A nanobody against an anthranilate synthase component I family protein

The binder covers a surface of short strands and their connecting loops on an anthranilate synthase component I family protein from Microbacteriaceae. The strands offer mostly small and hydrophobic side chains, while the loops carry several aspartates and an arginine. All structures and binding outcomes described here come from computation, not from measurement.

Target sequence, possibly one domain of the protein: MHYSHQAQLSEITGLPVLGESSVTFWTSNAPHIIAARDDAGWSLLESTGSLVGEFVSDNGGFTIVSDDGDAVERFDNWRSAVRHILRRGLRAA

Starting nanobody sequence: DVQLVESGGGLVQPGGSLRLSCAASESIFRRSAMAWYRQGPGEQRELVAVIVNKNFTKYADSVKGRFTISRDNAKNMVYLLMSNLRPEDTAVYYCNRGDRPPWGQGTQVTVSS

Positions are counted sequentially along each chain, without an antibody numbering scheme. Substitutions are always in the binder, and each variant is compared with the template, the best design up to that point.

1. What happens with V to T at position 50 and K to H at position 58? In CDR2, V50 packs against target L45 and G49, while K58 touches G49 and hydrogen-bonds to the backbone of S47. Result: The modelled interface improves greatly, and this variant becomes the template. T50 hydrogen-bonds to the backbone of G49, and H58 to that of both S47 and T48. Elsewhere, binder L47, N53 and N73 gain contacts with target S50, L18 and D38, respectively. Exposed backbone probably suits these polar side chains, though their contributions cannot be separated.

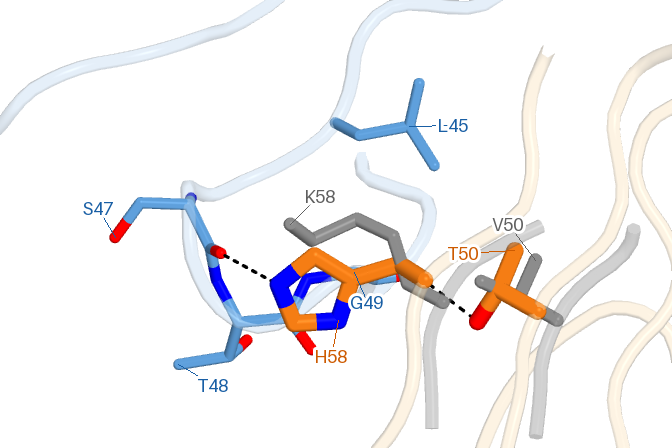
V to T at 50 and K to H at 58, with old side chains gray, new ones orange and target L45, S47, T48 and G49 blue. The close-ups each come from a single predicted structure, whose polar contacts are dashed; the discussion ignores those that don't recur across predictions.

2. What does R to S at position 31 do? This CDR1 arginine rests against target D39. Result: Predicted binding is improved, and S31 is carried forward. Serine keeps the contact with D39, while binder V52 loses touch with target L45. The contacts do not explain the gain, although removing a long, positive side chain near target R37 may help.

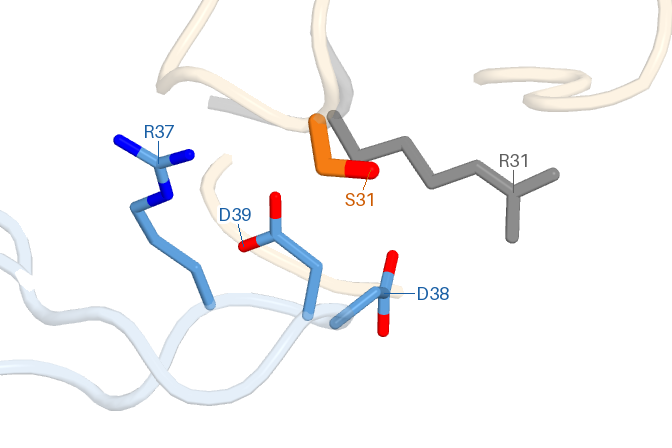
R to S at 31, beside target R37, D38 and D39.

3. How does the binder take S to L at position 27 with N to L at position 53? S27 only grazes target D68, while N53 touches target L18 and hydrogen-bonds to the backbone of A36. Result: The modelled interface deteriorates sharply, and no reliable pose emerges. Leucine's side chain cannot make the hydrogen bond, a plausible cause, but either substitution could be responsible.

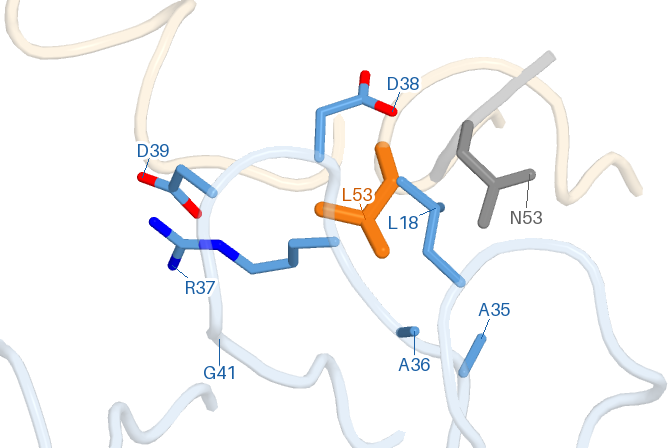
N to L at 53, placed on the template's pose near target L18, A35, A36 and R37.

4. What follows from S to P at position 31 and T to V at position 50? S31 touches target D39, and T50 hydrogen-bonds to the backbone of target G49. Result: Predicted binding is greatly reduced. The backbone of P31 bonds to target R37, but V50 merely packs against G49, and binder H58 loses its bond to target S47. Valine has threonine's shape without its hydroxyl, which may matter here, as may proline's rigidity.

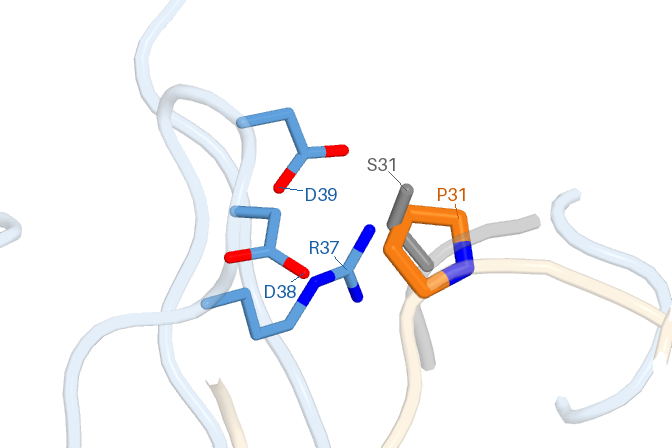
S to P at 31, with target R37, D38 and D39.

5. What about S to D at position 31 and S to T at position 32? The first serine lies against target D39, and the second hydrogen-bonds to target E54. Result: There is a large deterioration in the modelled interface. T32 keeps the hydrogen bond, but D31 puts a negative charge near target D38 and D39, and binder R97 loses its salt bridge to E54. Repulsion is a likely contributor, though T32 is not tested alone.

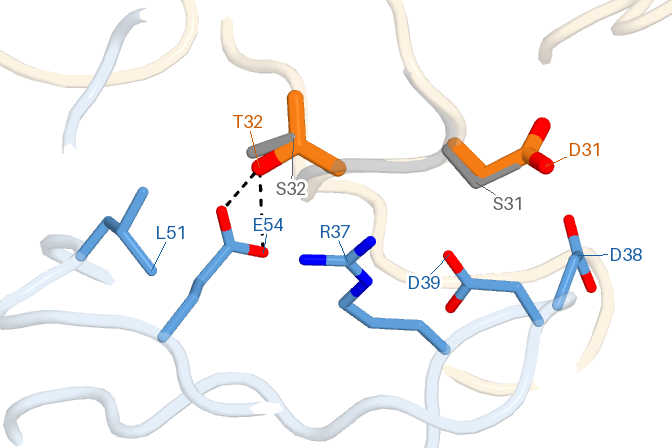
S to D at 31 and S to T at 32, near target D38, D39 and E54.

6. Where do H to E at position 58 and P to E at position 101 lead? H58 hydrogen-bonds to the backbone of target S47 and T48, whereas P101, in CDR3, has no lasting target contact. Result: Predicted binding is much reduced, with no dependable pose. Glutamate normally cannot donate side-chain hydrogen bonds as histidine can, and added negative charge may suit this acidic target poorly. Neither substitution can be singled out.

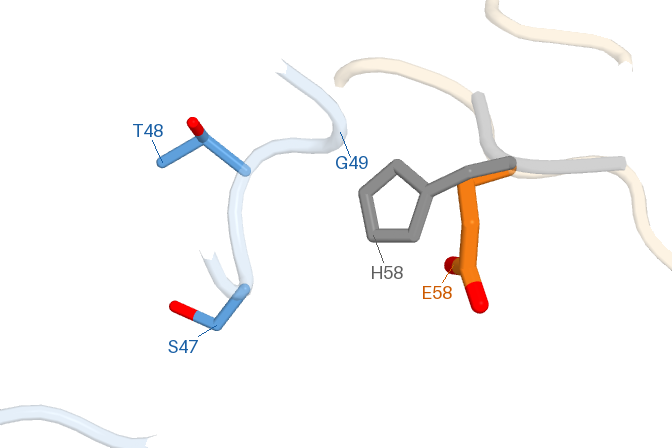
H to E at 58, beside target S47, T48 and G49.

7. What is the effect of S to Q at position 32 and R to F at position 100? S32 hydrogen-bonds to target E54, and R100 forms a salt bridge with target D67. Result: The modelled interface deteriorates markedly. Q32 and F100 still touch those partners, but without the polar bonds, and the links from binder R97 to E54 and binder N73 to D38 also disappear. Simple packing seems a poor replacement for bonding to these carboxylates.

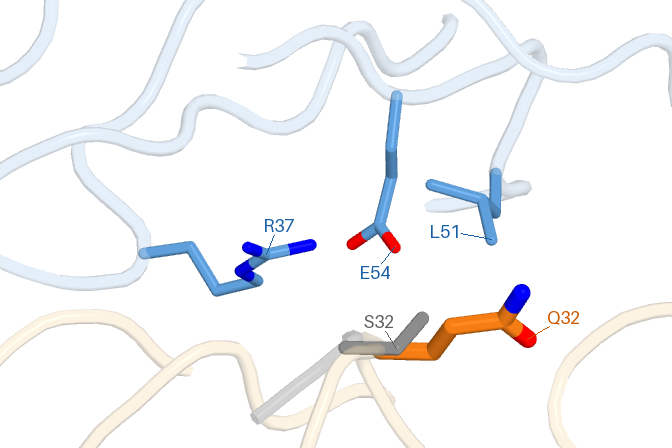
S to Q at 32, among target R37, L51 and E54.

8. How do V to A at position 52 and N to Y at position 53 fare? V52 sits against target A35, R37 and S43, while N53 touches target L18 and bonds to the backbone of A36. Result: Predicted binding is steeply reduced, and the binder cannot be placed with confidence. Alanine may leave a gap and tyrosine may crowd its neighbours, but the pair leaves the cause open.

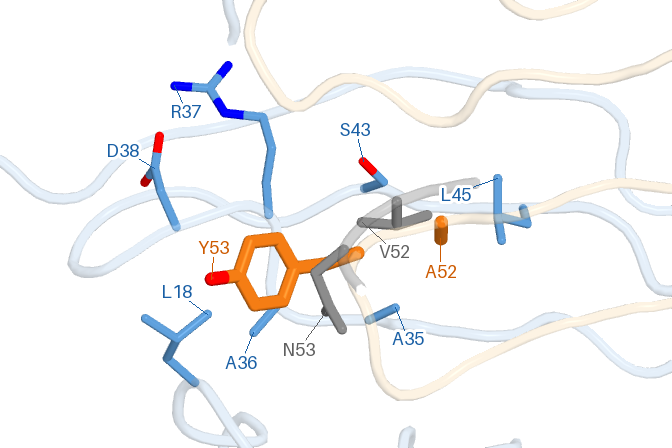
V to A at 52 and N to Y at 53, near target L18, A35, A36, R37 and S43.

9. What comes of F to Y at position 56? This CDR2 ring lies on a largely hydrophobic patch formed by target S22, I33, A35 and L45. Result: Predicted binding is essentially unchanged, and the template keeps F56. Tyrosine covers the same residues, suggesting that its hydroxyl is accommodated without adding much. The salt bridge from binder R97 to target E54 drops out, so its loss is not always costly.

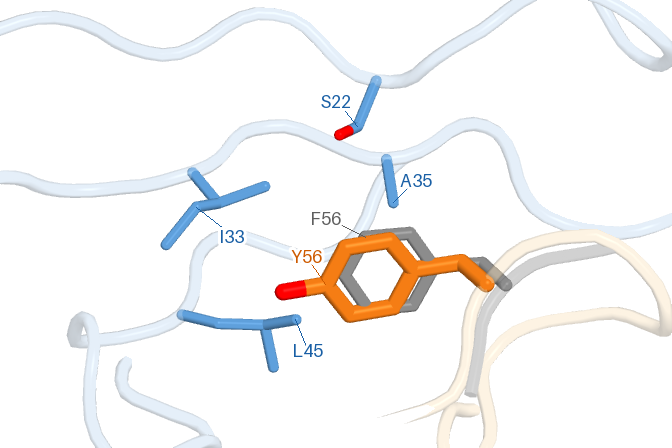
F to Y at 56, against target S22, I33, A35 and L45.

10. And S to I at position 32 with F to L at position 56? S32 bonds to target E54, and F56 covers the patch around target I33 and L45. Result: The modelled interface deteriorates severely, leaving no trustworthy pose. Isoleucine has no hydroxyl to offer E54, and leucine lacks the broad face of a ring. Either loss, or both, could account for this.

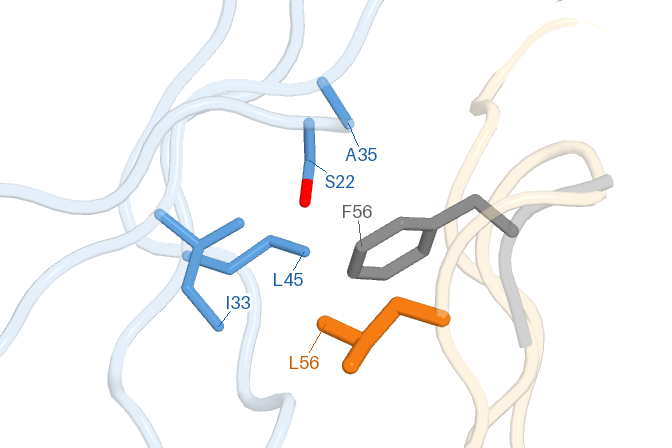
F to L at 56, with target S22, I33, A35 and L45.

11. What do T to V at position 50 and H to L at position 58 bring? T50 and H58 together hydrogen-bond to the target backbone from S47 to G49. Result: Predicted binding is reduced. V50 retains only packing against G49, L58 just brushes S47 and G49, and binder L47 loses contact with target S50. This supports the inference that the stretch favors hydrogen-bonding partners over purely hydrophobic ones.

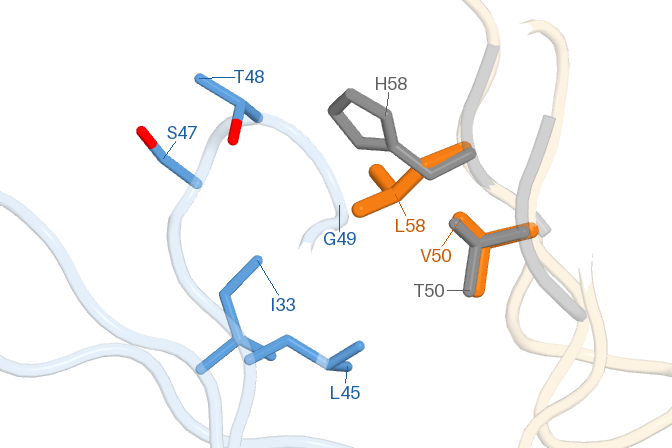
H to L at 58 and T to V at 50, along target S47, T48 and G49.

12. What happens with R to T at position 97? This CDR3 arginine forms a salt bridge with target E54, packs against D67 and hydrogen-bonds to its backbone. Result: The modelled interface deteriorates greatly. T97 scarcely reaches target L51 and D67, and binder S31 loses contact with D39. A short, neutral side chain apparently cannot connect these acidic sites.

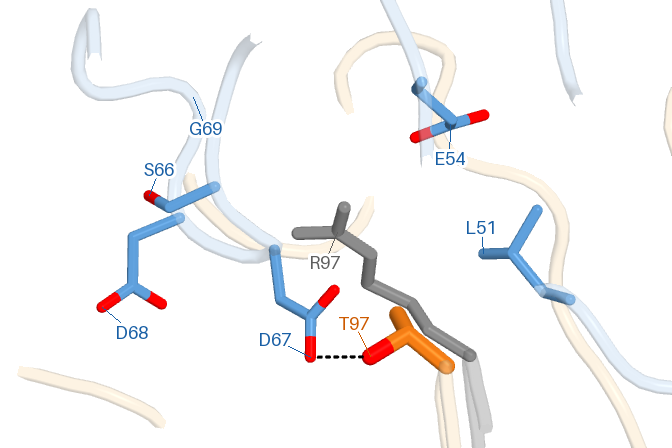
R to T at 97, near target L51, E54 and D67.

13. How about R to L at position 97? The template's arginine again starts out linking target E54 and D67. Result: Predicted binding is heavily reduced, and no convincing pose is found. With both a small polar and a larger hydrophobic replacement faring badly on their own, arginine's combination of reach, charge and hydrogen bonding probably matters.

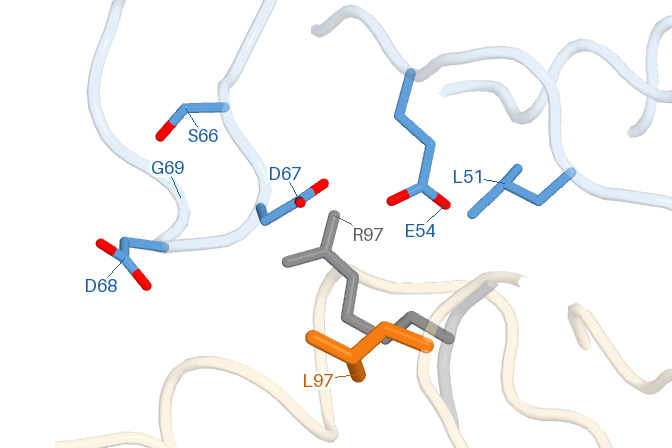
R to L at 97, placed on the template's pose near target L51, E54 and D67.

14. What follows S to I at position 31 and T to I at position 50? S31 contacts target D39, and T50 bonds to the backbone of target G49. Result: A large reduction in predicted binding. I31 has no stable contact, I50 only packs against G49, and binder H58 loses its bonds to target S47 and T48. As with valine, a nonpolar residue at 50 may unsettle the neighbouring histidine, though I31 could contribute to the decline.

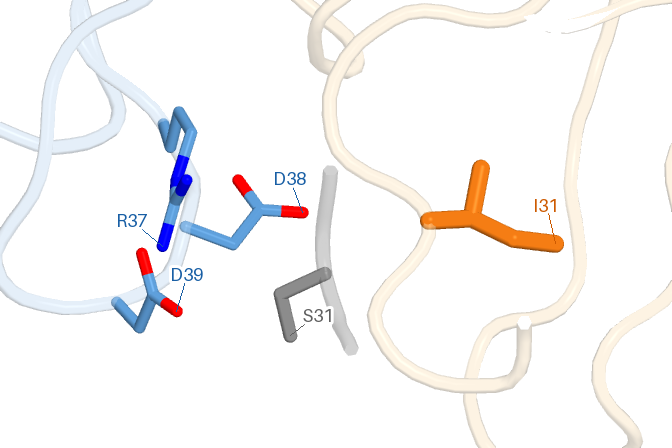
S to I at 31, beside target R37, D38 and D39.

15. What do R to E at position 30 and S to P at position 31 do? R30 makes a backbone hydrogen bond to target R37, and S31 touches target D39. Result: The modelled interface deteriorates substantially. P31 now makes a backbone bond to R37, but E30 has no persistent contact. Binder N73 loses its bond to D38, and R97 its salt bridge to E54 and packing on D67. Charge reversal near acidic loops, proline's stiffness or both may displace CDR1.

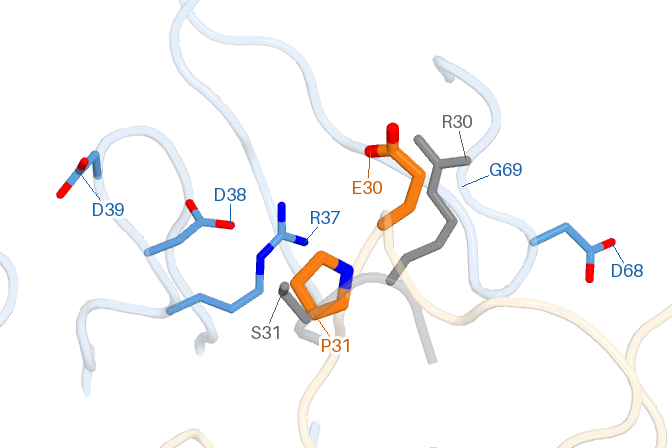
S to P at 31 and R to E at 30, near target R37, D38, D39 and D68.

16. What is the effect of D to E at position 99 and P to K at position 101? Neither CDR3 residue is in regular contact with the target. Result: Predicted binding is improved, and both substitutions enter the template. The new residues make no lasting contact either. Binder R100 trades its salt bridge with target D67 for one with D68, and R97 comes near the like charge of target R37. These contacts offer no clear explanation; altered loop shape or added positive charge may be involved.

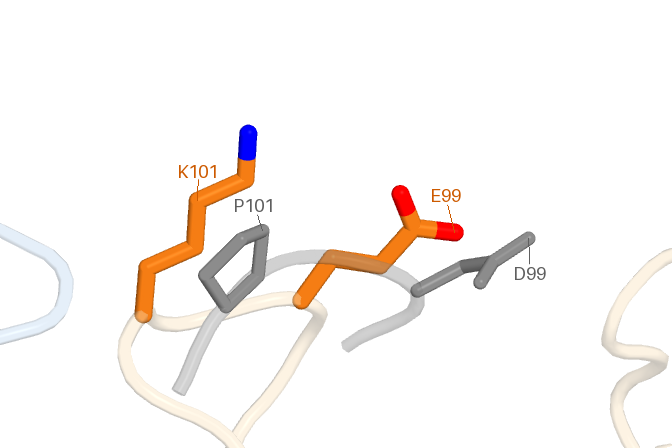
D to E at 99 and P to K at 101, with no target residue close enough to be drawn.

17. How do R to H at position 30 and R to S at position 100 fare? R30 has hydrogen bonds with target R37 and G69, while R100 packs against target D67 and pairs with D68. Result: The modelled interface deteriorates. H30 only skims target D38, and S100 hydrogen-bonds to D67 but cannot form a salt bridge. Losing long, positive side chains beside the acidic loop is a plausible cause, with the share of each unknown.

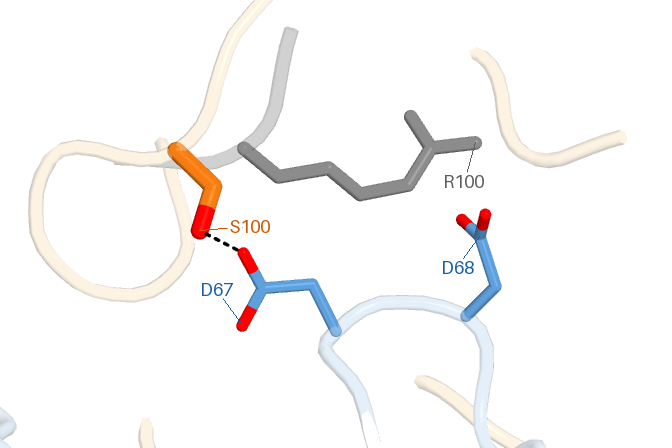
R to S at 100, beside target D67 and D68.

18. What comes of V to Y at position 52 and N to H at position 53? V52 nestles against target A35, R37 and S43, and N53 bonds to the backbone of target A36. Result: Predicted binding is sharply reduced, with no credible pose. Adjacent rings may be too bulky for this site, though neither substitution is tested alone.

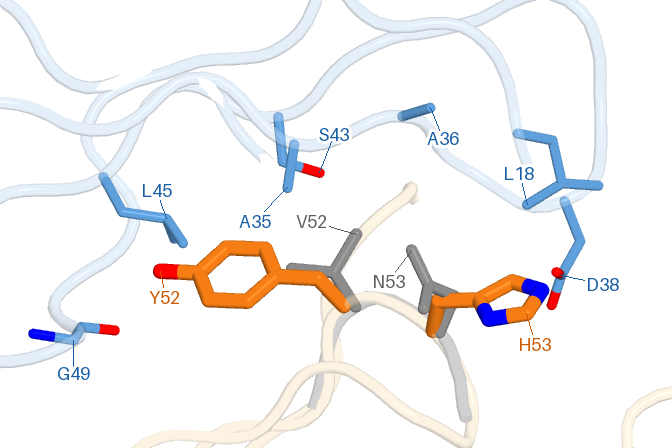
V to Y at 52 and N to H at 53, placed on the template's pose near target L18, A35, A36 and S43.

The best design overall is variant 16, which carries S31, T50, H58, E99 and K101 in place of the starting residues. Its interface is modelled with confidence, and its predicted binding is greatly improved over the start.

Final sequence: DVQLVESGGGLVQPGGSLRLSCAASESIFRSSAMAWYRQGPGEQRELVATIVNKNFTHYADSVKGRFTISRDNAKNMVYLLMSNLRPEDTAVYYCNRGERKPWGQGTQVTVSS

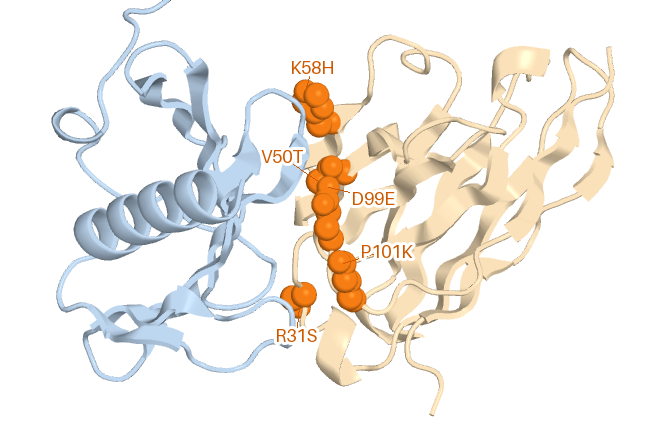
The final complex, with the target pale blue, the binder pale orange and side chains that differ from the start as orange spheres.

What does this target want from a binder? The predictions favor hydrogen-bonding side chains at binder positions 50 and 58, where threonine and histidine meet the target backbone from S47 to G49. They favor an aromatic ring at 56, phenylalanine or tyrosine, over target I33, A35 and L45. Arginine at 97, reaching target E54 and D67, has the most direct support, along with serine over arginine at 31.

On the evidence of paired substitutions only, the predictions also favor keeping compact V52 and N53 against target A35 to R37, serine at 32 for target E54, and arginines at 30 and 100 beside the loop from target D67 to G69. E99 and K101 are favored together without steady contacts of their own. The changes to avoid are those that replace polar bonds with hydrophobic packing, put acidic residues or proline at the CDR1 contact, or add bulk at 52 and 53.